# Reshaping a minibinder against a Providencia tail fiber assembly protein

The target, a Providencia tail fiber assembly protein or possibly one domain of it: MTEKNYYYSASTNAFYPVSLEQDYIDASTFPSDAMLVENAVFEEFTRVNSGKVRATNEKGLPVWIEAPEPTQTELIAEAEYQKQALLTEATAAIAPLQDAVDLGIATDAEREQLRVWKEYRVQVNRVDVGLGLDINWPVKPK

The starting binder, 68 residues long: SKELRKELIRLLPKINKQIDEIFSSRRFRRYAAGNEEAREFFRDLAHQLHKQAHEAMELVLRLLDESQ

Structure prediction before any mutation:
């Protein structure tokens, strides 16, 4: 006889341990559509399945579907994250070069590298994240 | 206390949702698609994090009951 230690709720797309059922009820967070499932269902649908996301079928059980196309909001958020990461990286590369210039001890190579990184940082800062997949990202200096 | 117990149990679905969101995110999926070793490593990690979060909550709630 297979033990069933989890509920699945279609409305929340989440699993709930049977051992915590009363605690969820007491906290007013136990979903009214919870269904007992085999432990193998919990095991499979909490794993990573490449290219897929967990959704619910018409019977209220979990299924894998293809990951949906990103929304424009998601694309903008991803681009904003990428833009900030590139700005942070450029700023970190610039700081010691700028220090060498400020102290009057920069080599010619350090001055040229400083110019290249500053130009890159200006171009990254100007990226319009609203273009989403059509963004033409500046090429990172070496 | 009874209110602390409720606060902790309400936290668990939020933790599990964050685990789901991280491993289903477009950023993670792109990373994993290009890296076979990452796919194998993370295939079970998401499941283990769900399981461990449930087990940890059970332990914490039991300890609260014993401490009364």

The target's site includes a largely nonpolar patch around Tyr6, Pro17, Leu20, Tyr24 and Phe42, a stretch from Glu43 to Ser50 that passes from helix into loop, and a flank around Pro70 and Glu78. Three binder helices face it. All structures and binding effects here are predicted by computation, and none is measured. Each variant makes swaps in the parent, the best binder so far, and is compared with it.

## Phe23Tyr/Arg43Leu

Binder Phe23 rests on target Val48, while binder Arg43 makes a backbone hydrogen bond to that valine and lies near the like-charged target Arg47. What happens with tyrosine and leucine in their places?

The modelled interface deteriorates sharply, and the parent stays. No reliable binding arrangement emerges, so there are no new contacts to interpret. Burying a hydroxyl near the valine could be costly, but either swap may be responsible.

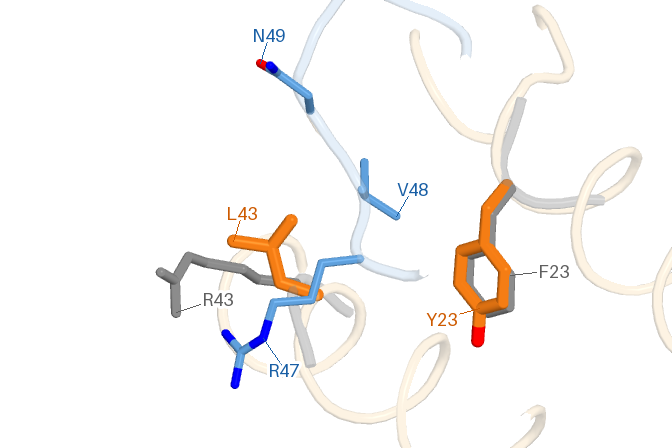
Phe23Tyr/Arg43Leu near target Arg47, Val48 and Asn49, with old side chains gray, new ones orange and target residues blue. Dashes in these pictures mark polar contacts in a single prediction; the text counts only contacts that most of the models share.

## Ala46Arg

Binder Ala46, in helix 3, only grazes target Thr46 and Val48. How does a long, positive side chain fare here?

The score hardly moves, and the swap is dropped. Arginine lies against target Thr46, Arg47 and Val48 and hydrogen-bonds to the Arg47 backbone. It also approaches target Arg54, whose like charge may cancel the gain.

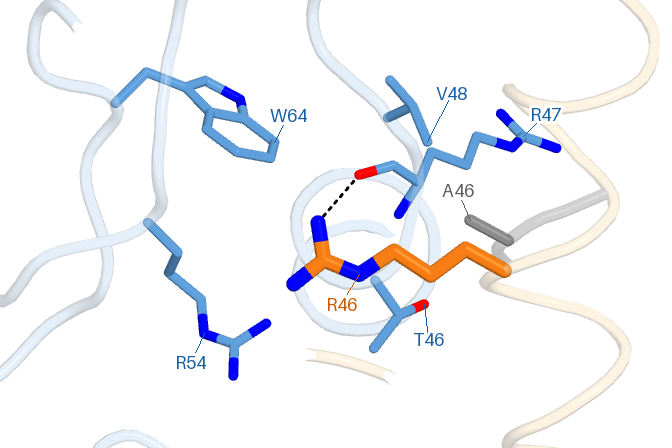
Ala46Arg with target Thr46, Arg47, Val48, Arg54 and Trp64.

## Asp44Ala/Lys51Glu

Binder Asp44 forms a salt bridge with target Arg47, and binder Lys51 brushes target Tyr6 and Phe42. What follows from removing one charge and reversing the other?

This variant is predicted to diminish binding and is set aside. Glu51 settles against target Phe42, but Ala44 has no lasting contact. Leaving target Arg47 without its polar partner may hurt, as may adding an acid near target Glu43; the pair cannot separate these explanations.

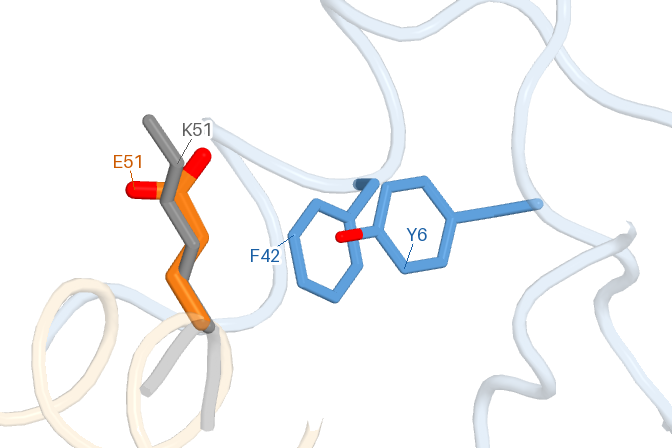
Lys51Glu with target Tyr6 and Phe42.

## Ala32Ser

Binder Ala32, in helix 2, has no persistent contact with the target. Does a hydroxyl matter here?

The calculation is indifferent, so alanine remains. Serine finds no partner either, as fits a position away from the interface.

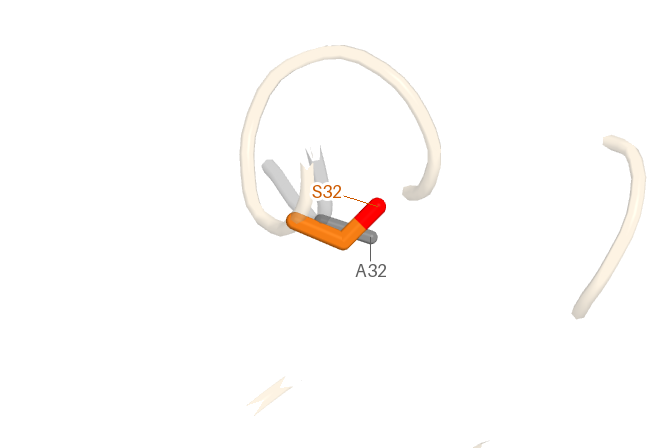
Ala32Ser, with no target residue near enough to draw.

## Arg26Pro/His47Thr

Binder Arg26 lies against target Pro70 and forms a salt bridge with target Glu78. Binder His47 touches target Phe42, Glu43, Thr46 and Arg47, hydrogen-bonding to Thr46. What do proline and threonine make of these positions?

The modelled interface improves, and this variant becomes the parent. Pro26 still touches target Pro70 and Glu78, without the salt bridge. Thr47 keeps the bonds to target Thr46 and adds hydrogen bonds to the backbone of target Glu43 and Arg47. Elsewhere, binder Arg29 bonds to the backbone of target Pro68, binder Arg39 meets target Ser50, and binder Lys51 meets target Phe42. The binder may be seated more snugly, though neither swap can be credited alone.

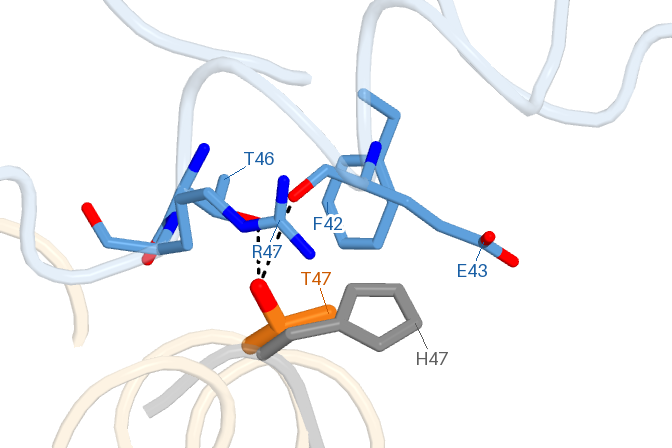
His47Thr with target Phe42, Glu43, Thr46 and Arg47.

## His54Phe

Binder His54, in helix 3, sits against target Tyr6, Pro17 and Phe42. How does a ring without nitrogens compare?

Phenylalanine is superior by the score and is carried forward. It touches the same residues, while binder Leu12 gains contact with target Tyr24. These aromatic and proline rings probably suit a nonpolar partner better than histidine, whose nitrogens are costly to shield from water.

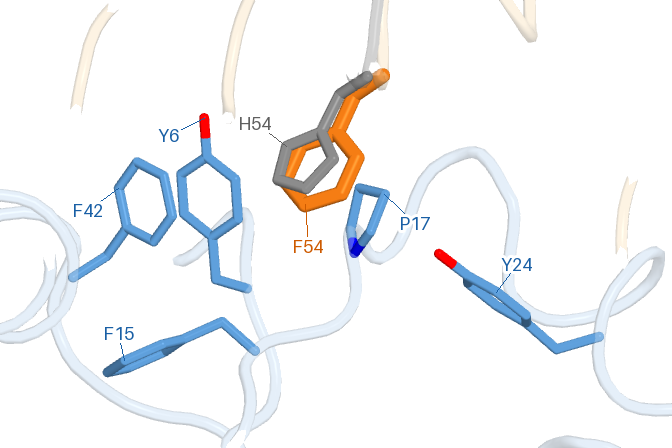
His54Phe with target Tyr6, Phe15, Pro17, Tyr24 and Phe42.

## Phe42Leu/Ala46Arg

Binder Phe42 and Ala46 both skim target Val48, the alanine also skimming Thr46. What comes of shrinking one and lengthening the other?

Predicted binding is about the same, and neither swap is kept. Leu42 remains marginal, and Arg46 repeats its earlier contacts, including the approach to target Arg54. Binder Arg43 gains contact with target Arg47, but binder Thr47 loses target Glu43 and binder His50 loses target Phe42, suggesting an even trade.

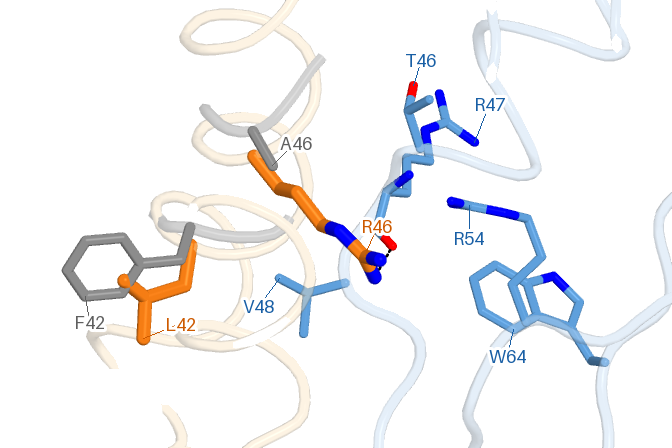
Phe42Leu/Ala46Arg with target Thr46, Arg47, Val48, Arg54 and Trp64.

## Ala32Ser/Ala46Arg

Binder Ala32 stands clear of the target, and Ala46 just reaches target Thr46 and Val48. Do these swaps behave differently together?

The variant scores level with the parent, which stays. Ser32 has no steady partner. Arg46 again bonds to the target Arg47 backbone, perhaps offset by nearby target Arg54 and by binder His50 parting from target Phe42.

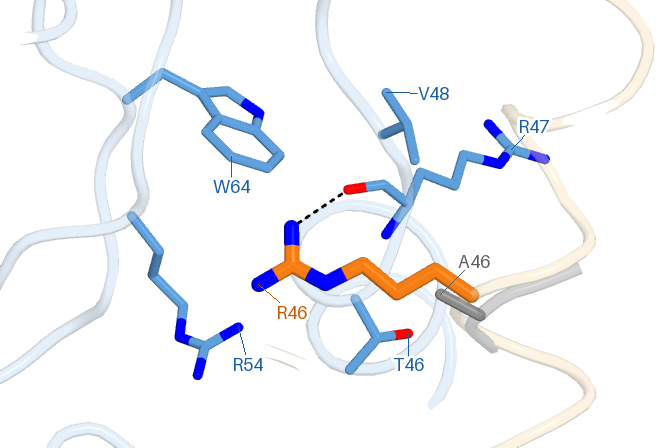
Ala46Arg, from the Ala32Ser/Ala46Arg variant, with target Thr46, Arg47, Val48, Arg54 and Trp64.

## Pro13Val/Leu49Phe

Binder Pro13, in helix 1, leans on target Tyr24, whereas binder Leu49 has no stable target contact. What do valine and phenylalanine bring?

The modelled interface holds steady, and the parent is retained. Val13 touches target Tyr24 and Thr29, while Phe49 stays uninvolved. Binder Lys6 gains target Asp26 as binder Ile9 loses target Leu20, so helix 1 seems merely to exchange contacts.

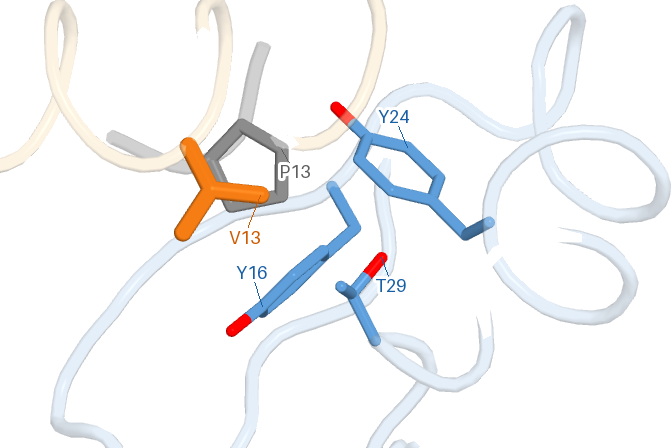
Pro13Val with target Tyr16, Tyr24 and Thr29.

## Ala46Arg

Binder Ala46 still lies lightly against target Thr46 and Val48. How does arginine alone do in a parent carrying Pro26, Thr47 and Phe54?

It is neither favored nor disfavored by the calculation, and alanine stays. Its contacts recur, binder Arg43 meets target Arg47, and binder His50 loses target Phe42. Extra contact beside the positive target Arg54 apparently brings no net benefit.

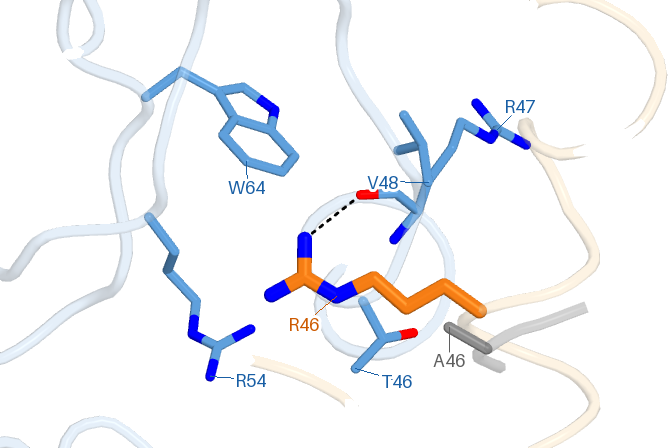
Ala46Arg with target Thr46, Arg47, Val48, Arg54 and Trp64.

## Lys6Glu/Arg39Glu

Binder Lys6 touches target Ala27, and binder Arg39 touches target Ser50. What if both charges are reversed?

Little changes in predicted binding, so the parent stands. Both contacts survive, and Glu39 adds a hydrogen bond to target Ser50. Neither old residue had a salt bridge to the target, which may explain the tolerance.

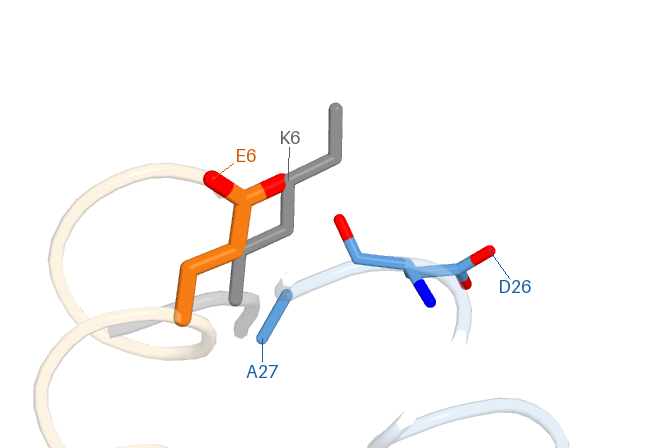
Lys6Glu with target Asp26 and Ala27.

## Leu12Ser/Glu58Asp

Binder Leu12 rests on target Tyr24. Binder Glu58 hydrogen-bonds to target Ser19 and touches Leu20. How do shorter side chains compare?

The score is essentially unchanged, and the swaps are left behind. Ser12 keeps touching target Tyr24 and hydrogen-bonds to it, while Asp58 keeps target Leu20 but loses the Ser19 bond. Binder Pro13 also meets target Tyr16, and binder Arg43 meets target Arg47. Gains and losses plausibly balance.

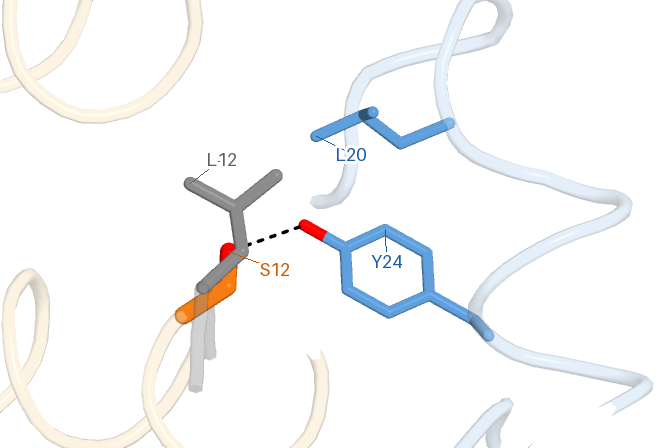
Leu12Ser with target Leu20 and Tyr24.

## Lys6Pro/Arg30Lys

Binder Lys6 contacts target Ala27, and binder Arg30 forms a salt bridge with target Glu78. What is the effect of proline and lysine?

The calculation finds no real difference, leaving the parent in place. Pro6 retains target Ala27, Lys30 scarcely reaches target Glu78, and binder Ile9 loses target Leu20. The salt bridge may contribute little, as is common for charge pairs exposed to water.

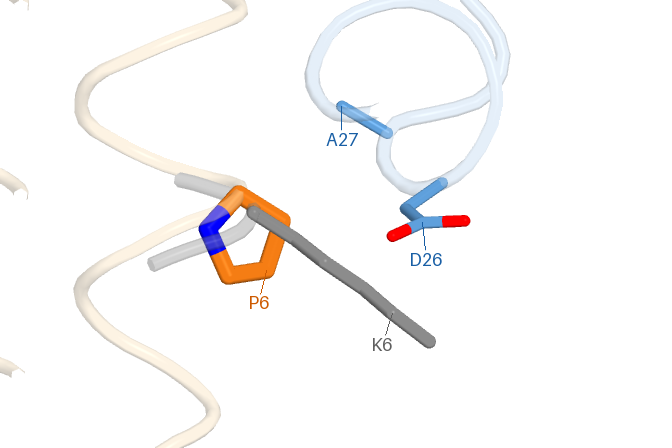
Lys6Pro with target Asp26 and Ala27.

## Met57Ile

Binder Met57 lies against target Leu20. What does a shorter, branched side chain do?

The variant is comparable by the score and is not adopted. Ile57 loses steady contact, binder Leu12 and Pro13 leave target Tyr24, and binder Leu61 leaves target Asp23. The contacts do not explain why this costs so little.

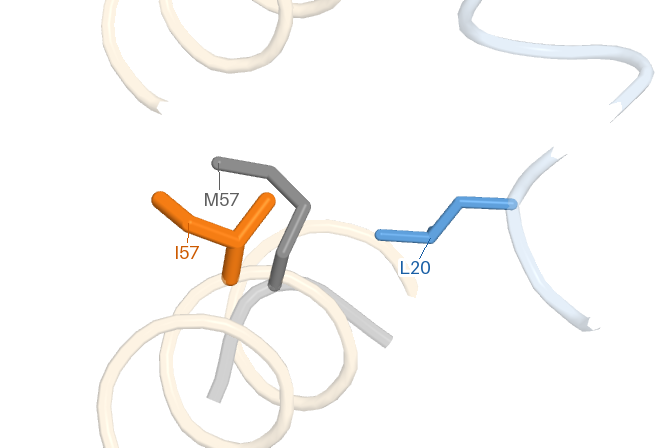
Met57Ile with target Leu20.

## Asp44Asn

Binder Asp44 pairs with the positive target Arg47. What happens when an amide replaces the acid?

Predicted binding stays much as it was, and aspartate is retained. Asn44 hydrogen-bonds to the same arginine. Set beside Asp44Ala/Lys51Glu, this suggests that a polar partner suffices, although that earlier decline could have come from Glu51.

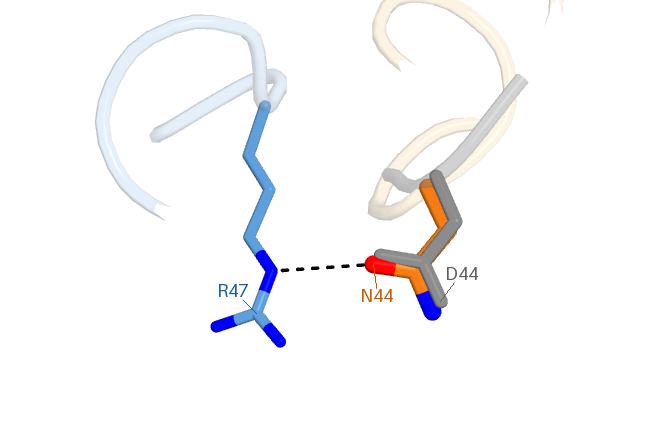
Asp44Asn with target Arg47.

## Pro26Tyr/Thr47Phe

Binder Pro26 touches target Pro70, and binder Thr47 hydrogen-bonds along target Glu43, Thr46 and Arg47. How do aromatic rings fare at both positions?

The modelled interface is about as good as before, and the parent continues. Tyr26 spreads across target Pro70, Glu74, Leu75 and Glu78. Phe47 covers target Phe42, Glu43, Thr46 and Arg47 but keeps only the backbone bond to Thr46, and binder Lys51 loses a salt bridge with target Glu43. Broader packing may compensate for the lost polar contacts.

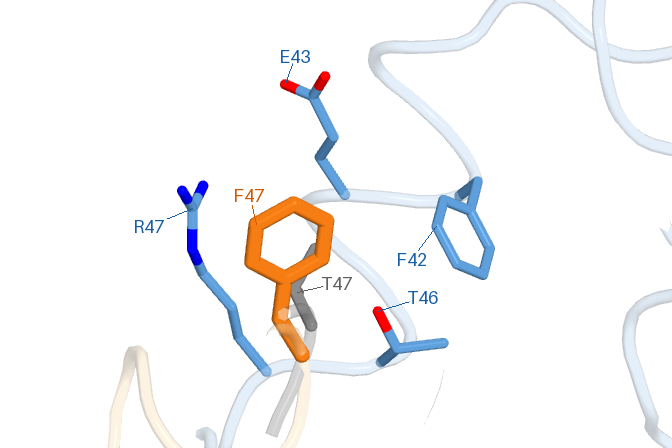
Thr47Phe with target Phe42, Glu43, Thr46 and Arg47.

## Arg27Phe/Phe42Tyr

Binder Arg27 rests on target Tyr81, while binder Phe42 grazes target Val48. What do phenylalanine and tyrosine change?

The score shows no clear shift, and neither swap is taken up. Phe27 leaves target Tyr81 and only brushes Glu78, Tyr42 remains marginal, and binder Pro26 gains target Glu74. Both positions appear peripheral.

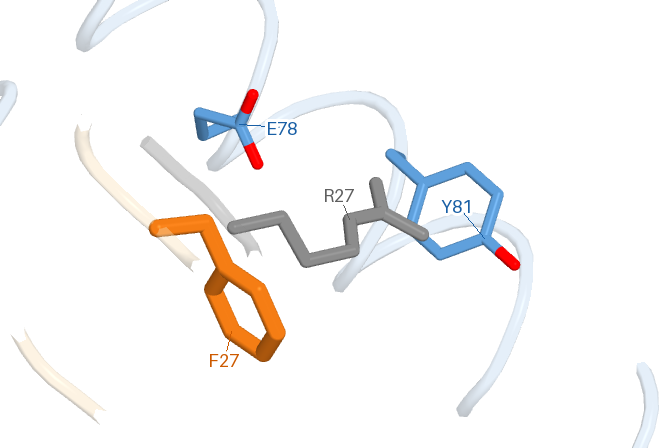
Arg27Phe with target Glu78 and Tyr81.

## What this target wants from a binder

The best design carries Arg26Pro/His47Thr/His54Phe. It is superior to the start by the score, and its interface is predicted with confidence.

Its sequence: SKELRKELIRLLPKINKQIDEIFSSPRFRRYAAGNEEAREFFRDLATQLHKQAFEAMELVLRLLDESQ

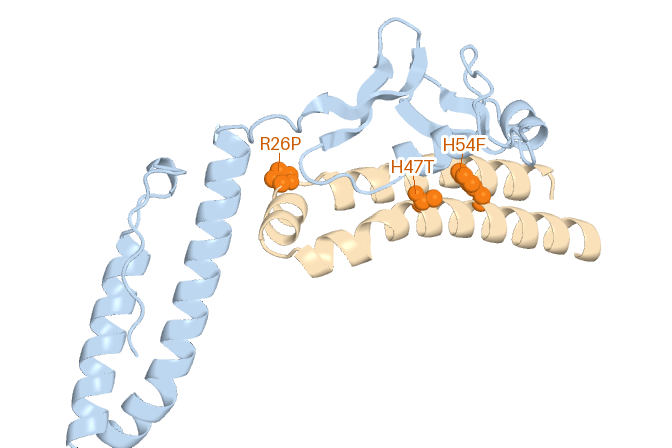
The final complex, with the target pale blue, the binder pale orange and side chains that differ from the start as orange spheres.

The predictions most clearly favor a nonpolar ring at binder position 54, against target Tyr6, Pro17 and Phe42. They also favor Pro26 with Thr47, whose hydroxyl suits the target backbone around Thr46, although tyrosine and phenylalanine together do about as well. Binder position 44 accepts an acid or an amide facing target Arg47. Binder Ile9 and Pro13 supply nonpolar contact with target Tyr24, and binder Arg5 and Asp20 pair with target Asp23 and Arg54, though those charges go untested.

The calculations argue against Phe23Tyr/Arg43Leu, beside target Val48, and less strongly against Asp44Ala/Lys51Glu. Keeping binder Phe23, Arg43, Lys51 and a polar residue at 44 is therefore the cautious choice. Arginine at binder position 46 adds contacts without predicted benefit, and the swaps tried at peripheral positions make little difference.